The target is a DUF1844 domain-containing protein from the Terrabacteria group.

Target sequence: MNQNDYFELLVYMITSAAGLEGEPRIYGPLRMIEASQRLCRLILSEDPENQNLKELIELIENGKGKTMSDEKAFYQMLQDAAAKLVDCI

Starting minibinder sequence: LRRARRLLNRIIDLIDELSSKADAGTLTKEEARRLVEAIMRLMKEFNGELRSDEEYFRFLREFLRENGGDPNDPNFMTNLYKKIGRAVAKV

Structure prediction before any mutation:
């Protein structure tokens, strides 16, 4: 376990939260889902056989880049990710 | 929009300074605190220059085009925060 990776994510989340106040509304969900994907990767490094987490990571990866090109697809990805989450526990 | 451009360039410069010192192993806790505080203050000022989400995205696309980036890059701001996180974690 590499504590620097967890601290790096923590700093990213706190500074993002502080910075999001005046940023576009979609950037809040974007930062949160990006942080979640990074956390999935950290959990997966400790449990490499969790196929549902691998699927969740890919689902997020396919949708997170669409904030500017297809906003509806981005928000649909968030709904799909939330539904998928139960499978990962 | 001239002020927004100056603010964003200043933010980038401070993040580059933070990252460079972190990579060199010369970033002290006190310096990191000072730089992060300045960066976050400038982020607030920068965001205050842009009145709407549409204006923000229009500004950012033009800024990226002018600086040789991809105007449709959805991750430019996210990558700035990633750089902050990576640098501070090294302290």
């Amino acid at each position: 376990m590499n504590q620097n990776d967890y601290f790096e994510l923590l700093v990213y989340m706190i500074t993002s939260a502080a910075g999001l106040e005046g940023e576009p509304r979609i950037y809040g969900p974007l930062r949160m889902i990006e942080a979640s994907q990074r956390l999935c990767r950290l959990i997966l490094s400790e449990d490499p056989e969790n196929q549902n987490l691998k699927e969740l990571i890919e689902l997020i990866e396919n949708g997170k880049g669409k904030t500017m090109s297809d906003e509806k697809a981005f928000y649909q990805m968030l709904q799909d990710a939330a539904a998928k989450l139960v499978d990962c526990i | 929009l001239r002020r927004a451009r100056r603010l964003l360039n200043r933010i980038i410069d401070l993040i580059d300074e933070l990252s460079s010192k972190a990579d060199a192993g010369t970033l002290t806790k006190e310096e990191a605190r000072r730089l992060v505080e300045a960066i976050m203050r400038l982020m607030k000022e920068f965001n205050g220059e842009l009145r709407s989400d549409e204006e923000y995205f229009r500004f950012l696309r033009e800024f990226l085009r002018e600086n040789g980036g991809d105007p449709n890059d959805p991750n430019f701001m996210t990558n700035l925060y990633k750089k902050i996180g990576r640098a501070v974690a090294k302290v």

Every structure and binding outcome described here is computed, not measured.

The first mutant combines Arg61Met in binder helix 3 with Met77Glu in helix 4, and is predicted to be harmful. Arg61 only grazes target Met68, and Met61 finds no lasting partner. Glu77 lies against target Tyr27 as the methionine does, but brings a carboxylate near target Glu23, while binder Thr78 loses its hydrogen bond to target Arg31. Repulsion is a plausible cause, though the two mutations are not separated. The starting design remains the incumbent.

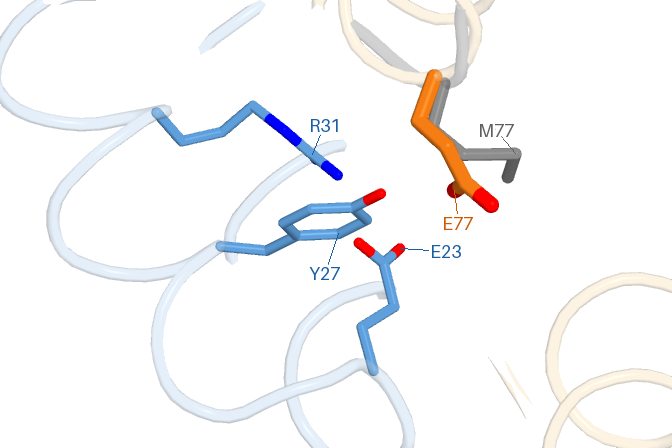
Met77Glu beside target Glu23, Tyr27 and Arg31, with the old side chain gray, the new one orange and target residues blue. In every panel, a dashed line is a polar contact in that particular model; the discussion ignores those that don't recur across predictions.

With Leu60Gln, in helix 3, predicted affinity increases. The leucine hardly reaches target Tyr27, whereas the glutamine amide hydrogen-bonds to it. That polar pairing apparently outweighs two losses: the contact of binder Tyr56 with the same tyrosine, and the bond from binder Thr78 to target Arg31. Gln60 is carried forward.

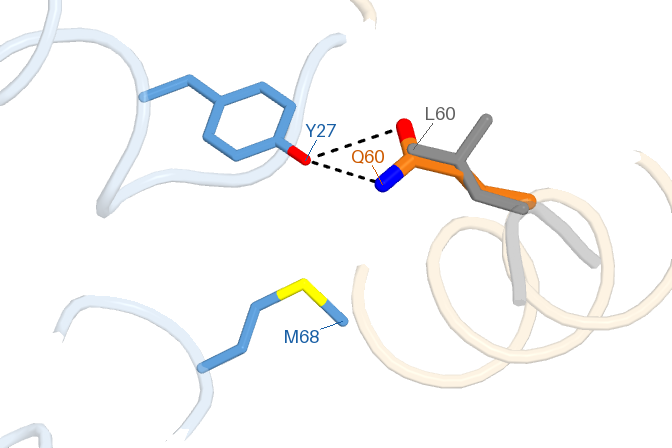
Leu60Gln with target Tyr27 and Met68.

Arg86His, in helix 4, is predicted to be neutral. Both side chains rest against target Glu8, and the histidine adds a hydrogen bond to it. Giving up a positive charge near that glutamate may offset the new bond. The incumbent keeps Arg86.

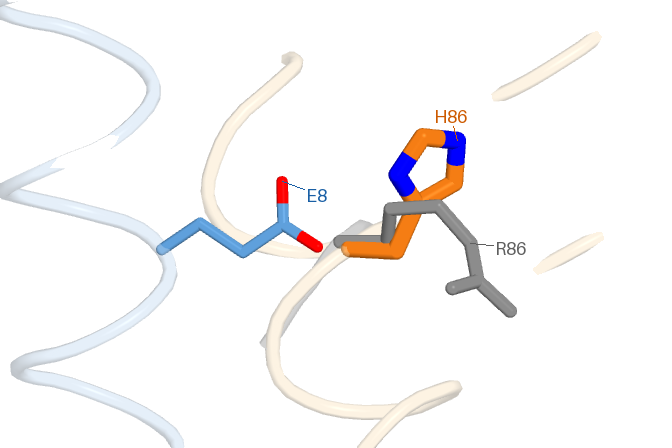
Arg86His next to target Glu8.

Thr78Trp, also in helix 4, is predicted to be severely deleterious. The threonine sits against target Tyr12, but the mutant cannot be placed reliably on the target, so there are no new contacts to read. An indole may simply be too large for this site. Thr78 stays.

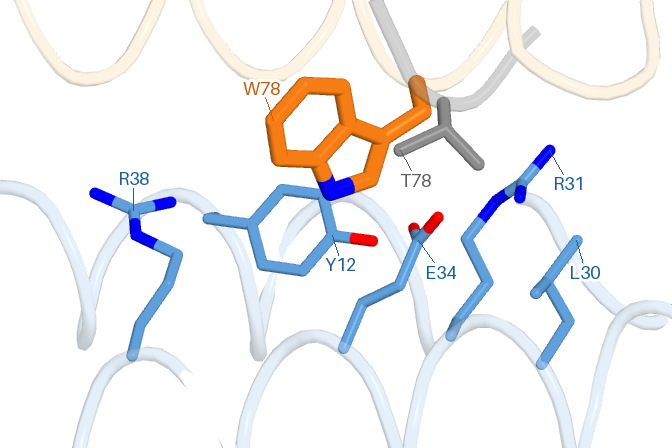
Thr78Trp among target Tyr12, Leu30, Arg31, Glu34 and Arg38.

Pairing Asp53Glu in helix 3 with Thr78Asp is predicted to be harmless, without being an improvement. Glu53 preserves the aspartate's contact with target Pro24 and its hydrogen bond to the backbone of target Arg25, and adds a salt bridge to that arginine. Asp78 gains a hydrogen bond to target Tyr12 and a salt bridge to target Arg31, but lies near target Glu34. Repulsion there, and the cost of desolvating charges, could cancel the gains. Neither mutation is kept.

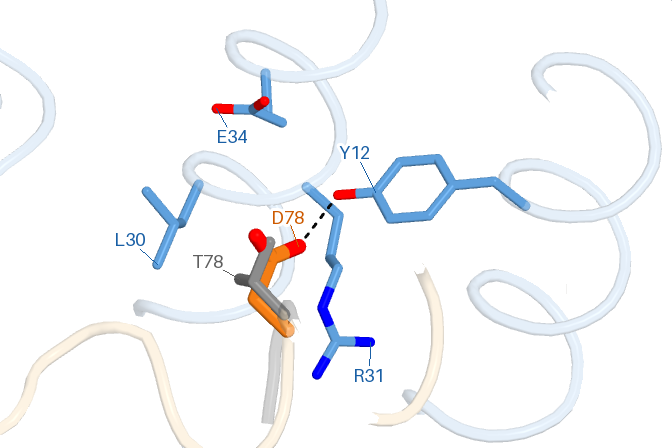
Thr78Asp with target Tyr12, Leu30, Arg31 and Glu34.

Predicted affinity decreases sharply with Asp53Gln plus Tyr81Leu. In the incumbent, Asp53 holds the backbone of target Arg25, while Tyr81 extends from helix 4 across target Tyr12, Thr15, Ser16 and Arg31 and hydrogen-bonds to target Glu23. The mutant yields no trustworthy binding arrangement. Leucine probably cannot cover what the aromatic ring does, but Gln53 may share the blame. Both are discarded.

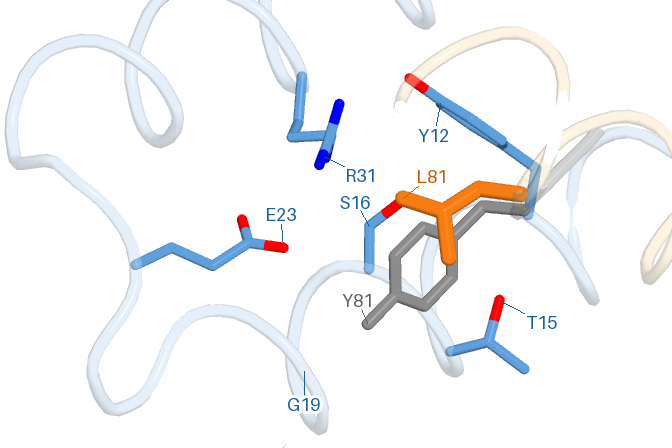
Tyr81Leu amid target Tyr12, Thr15, Ser16, Gly19, Glu23 and Arg31.

Met77Ile is predicted to be beneficial and joins the incumbent. Both residues lean on target Tyr27, so the contacts do not explain the difference. A shorter, β-branched side chain may fit the ring more snugly, or give up less freedom on binding than a flexible methionine.

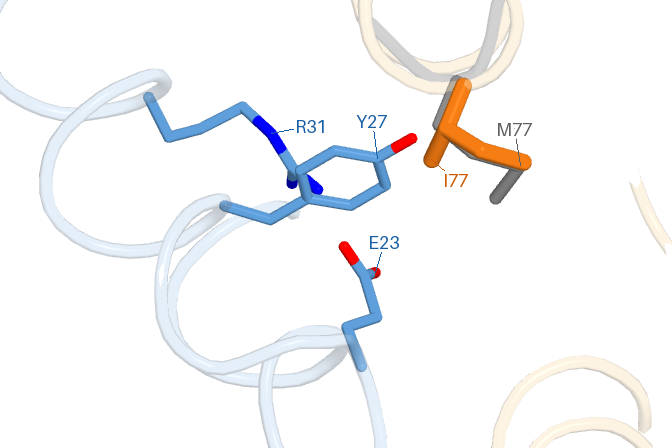
Met77Ile near target Glu23, Tyr27 and Arg31.

Two helix 3 mutations, Asp53Asn and Arg61Trp, are together predicted to be very harmful. Asn53 still touches target Pro24 but loses the hydrogen bond to the backbone of target Arg25, perhaps because an amide is a weaker acceptor than a carboxylate. Trp61 gives up the arginine's faint contact with target Met68 and settles on nothing else. Binder Asn47 also loses a bond to the backbone of target Glu21. Either mutation could be responsible, and the incumbent stands.

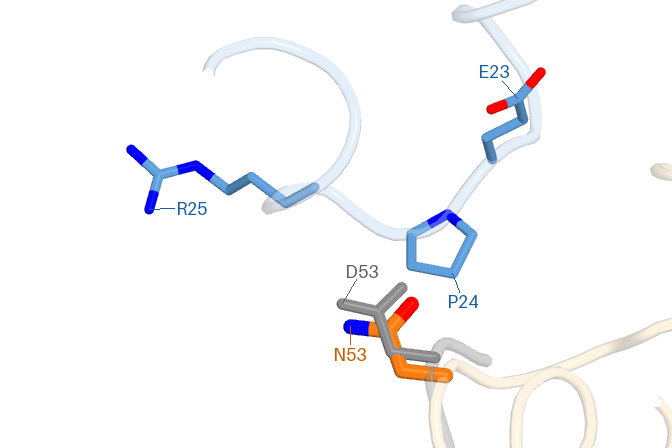
Asp53Asn alongside target Glu23, Pro24 and Arg25.

Arg86His returns, now in the presence of Ile77, and predicted affinity is essentially unchanged. Histidine again adds a hydrogen bond to target Glu8, while binder Thr78 shifts from target Tyr12 to Leu30. An extra hydrogen bond need not be a net gain, since water competes for both partners. Arg86 is retained.

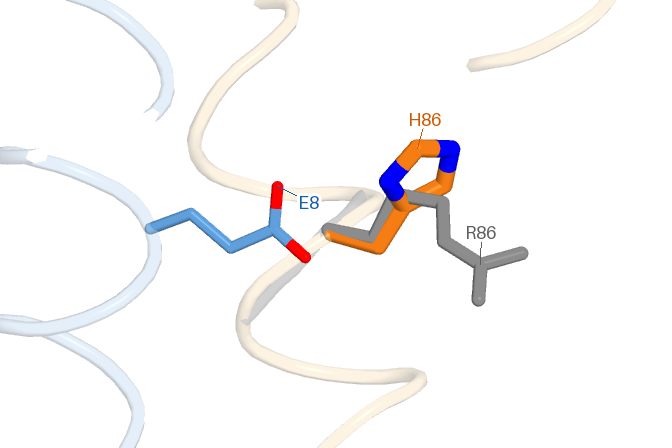
Arg86His and target Glu8.

The helix 4 double mutant Ile77Val and Gly85Ala is predicted to be helpful, and becomes the incumbent. Valine maintains the isoleucine's contact with target Tyr27. Where Gly85 merely skims target Glu8, Val11 and Tyr12, the alanine methyl nestles against them, and binder Thr78 moves from target Tyr12 to Leu30. Filling that gap with a better helix former is an attractive explanation, but neither mutation is tested alone.

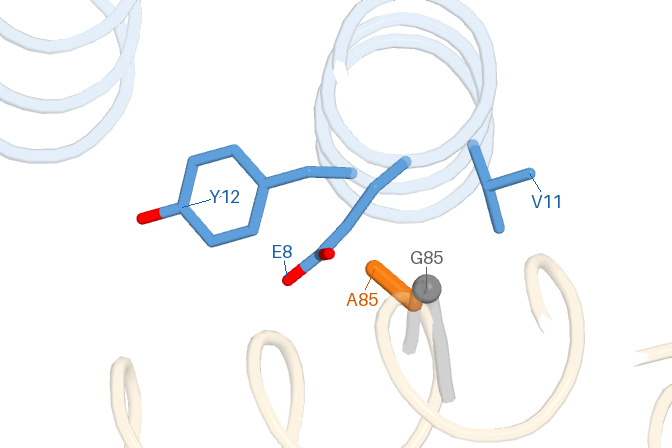
Gly85Ala facing target Glu8, Val11 and Tyr12.

Thr78Ser is predicted to be neutral. The threonine's contact with target Leu30 gives way to a hydrogen bond from the serine to target Glu34. This looks like an even exchange of a small nonpolar contact for a polar one, and the incumbent is unchanged.

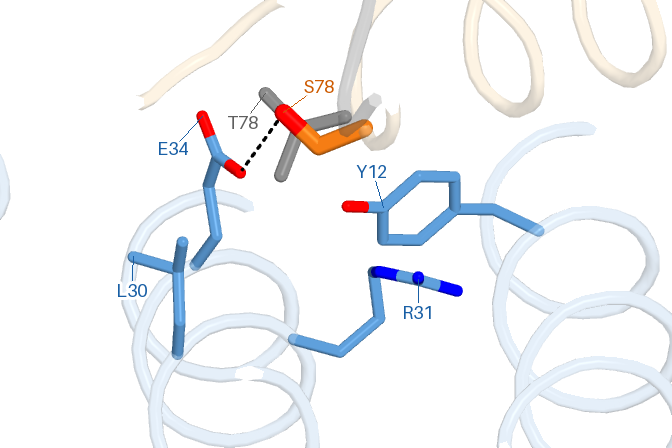
Thr78Ser with target Tyr12, Leu30, Arg31 and Glu34.

When Asp73Gln, in the loop before helix 4, accompanies Val77Leu, predicted affinity decreases greatly. Gln73 loses the aspartate's marginal contact with target Met68. Leu77 still meets target Tyr27 but also reaches target Glu23, and binder Pro74 gains a backbone hydrogen bond to target Tyr27 and a contact with target Met68. These additions do not account for the decline. Leucine may crowd the site, or the loop may need its aspartate. Neither change is adopted.

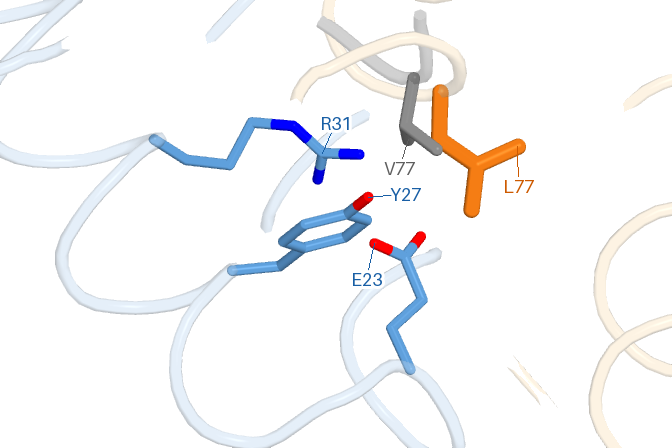
Val77Leu beside target Glu23, Tyr27 and Arg31.

Changing helix 4 neighbours together, Tyr81Ile and Lys82Arg, is predicted to be strongly deleterious. Ile81 retains target Tyr12, Thr15 and Arg31 as partners, but loses target Ser16 and the hydrogen bond to target Glu23. Arg82 keeps the lysine's salt bridge to target Glu34, yet leaves target Tyr12 and approaches target Arg38, with target Lys64 still nearby. Reduced packing and added repulsion may both contribute. Tyr81 and Lys82 stay.

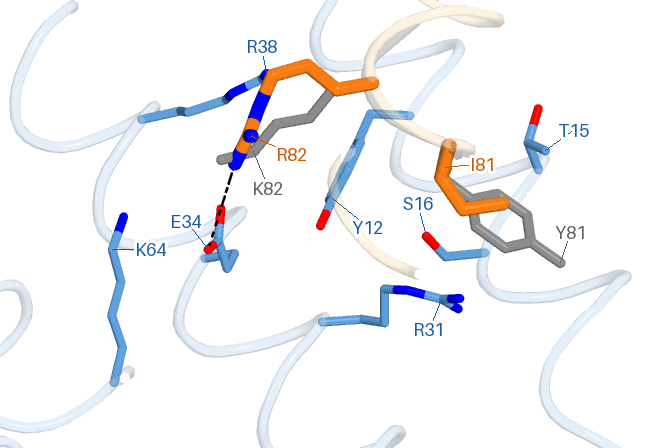
Tyr81Ile and Lys82Arg with target Tyr12, Thr15, Ser16, Arg31, Glu34, Arg38 and Lys64.

Lys82Phe on its own is predicted to be harmful. The ring lies against target Tyr12 and Arg38, but cannot reproduce the salt bridge to target Glu34. Lysine seems to suit this site because it offers both an aliphatic stem for the tyrosine and a charged tip for the glutamate. It remains in the incumbent.

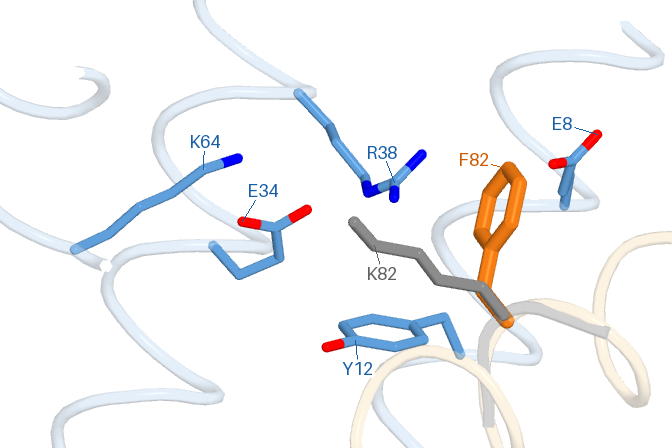
Lys82Phe among target Glu8, Tyr12, Glu34, Arg38 and Lys64.

Predicted affinity decreases with Phe57Val and Gln60Val in helix 3. Val57 still touches target Pro24 and Met68 but, unlike the phenylalanine, falls short of target Tyr27. Val60 loses the glutamine's hydrogen bond to that tyrosine and makes no persistent contact. Both mutations withdraw from the same target residue, a likely cause of the loss, although their shares are unknown. The mutant is set aside.

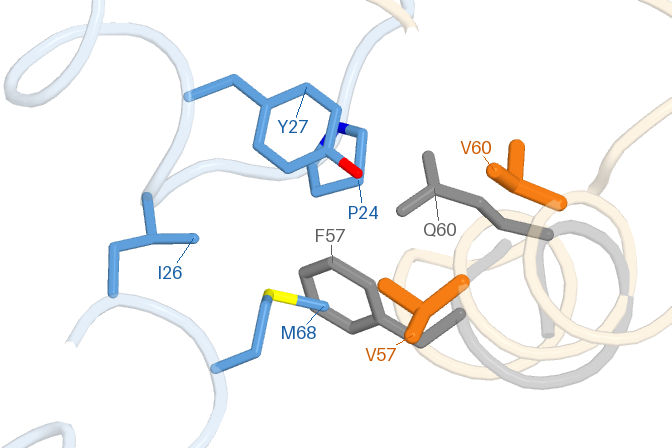
Phe57Val and Gln60Val with target Pro24, Ile26, Tyr27 and Met68.

Val77Met restores the starting residue and is predicted to be deleterious. Contact with target Tyr27 persists, and binder Thr78 slips from target Leu30 back to Tyr12, which explains little. The result does agree with the earlier preference for isoleucine over methionine, suggesting that compact, β-branched shapes fit here. Val77 is kept.

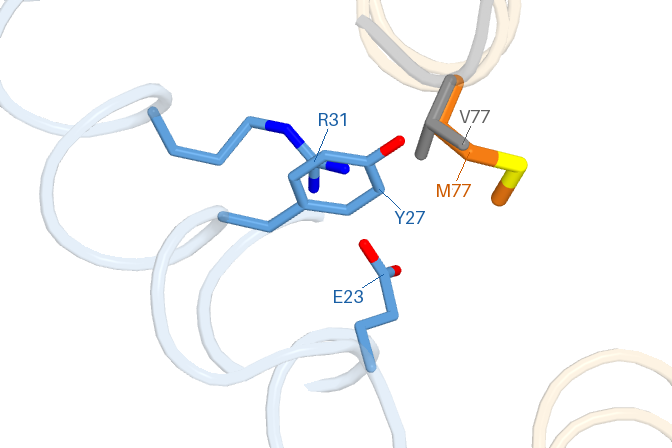
Val77Met near target Glu23, Tyr27 and Arg31.

Asn75Phe, in the loop before helix 4, combined with Thr78Ser is predicted to be beneficial, and both are kept. Asn75 has no stable target partner, whereas Phe75 lies across target Glu34, Lys64 and Gly65, presumably using their aliphatic and backbone surfaces. Ser78 again exchanges target Leu30 for a hydrogen bond to target Glu34, and binder Tyr81 loses its bond to target Glu23. Since Thr78Ser alone is predicted to be neutral in the same incumbent, the gain probably comes from Phe75, possibly with help from the serine.

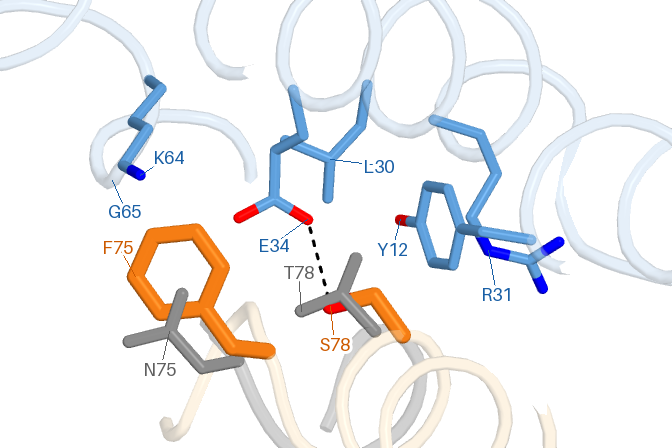
Thr78Ser and Asn75Phe with target Tyr12, Leu30, Arg31, Glu34, Lys64 and Gly65.

The best design overall carries Leu60Gln, Asn75Phe, Met77Val, Thr78Ser and Gly85Ala. It is predicted to bind far better than the starting design, and its interface is modelled with confidence.

Final sequence: LRRARRLLNRIIDLIDELSSKADAGTLTKEEARRLVEAIMRLMKEFNGELRSDEEYFRFQREFLRENGGDPNDPFFVSNLYKKIARAVAKV

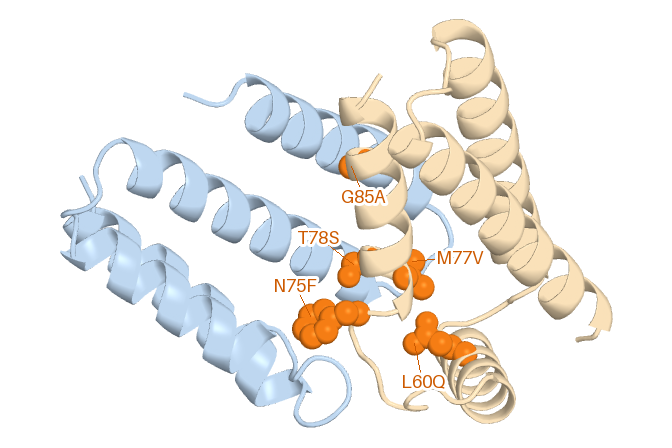
The whole final complex, with the target pale blue, the binder pale orange and side chains that differ from the start as orange spheres.

The predictions favor a binder whose helix 4 fits closely against the target's helices. At its centre they favor a broad aromatic, Tyr81, over target Tyr12, Thr15, Ser16 and Arg31, with Lys82 paired to target Glu34. Around these, compact side chains do best: valine or isoleucine at 77, serine or threonine at 78, and alanine at 85, though its support comes only in company with Val77. Position 86 accepts arginine or histidine against target Glu8, and a phenylalanine at loop position 75 extends the interface onto target Lys64 and Gly65.

On helix 3, the favored arrangement is an acidic residue at 53 for the backbone of target Arg25, with an aromatic at 57 and a hydrogen-bonding glutamine at 60 around target Tyr27. Binder Met40, Asn47, Tyr56, Pro74, Val88 and Ala89 also line the interface, but their preferences are untested.

Single mutations argue against tryptophan at 78, methionine at 77 and trading the charge at 82 for a ring. Double mutants argue, less specifically, against an aliphatic residue at 81, arginine at 82, glutamate or leucine at 77, a neutral amide at 53, valines at 57 and 60, and replacing binder Arg61 or Asp73.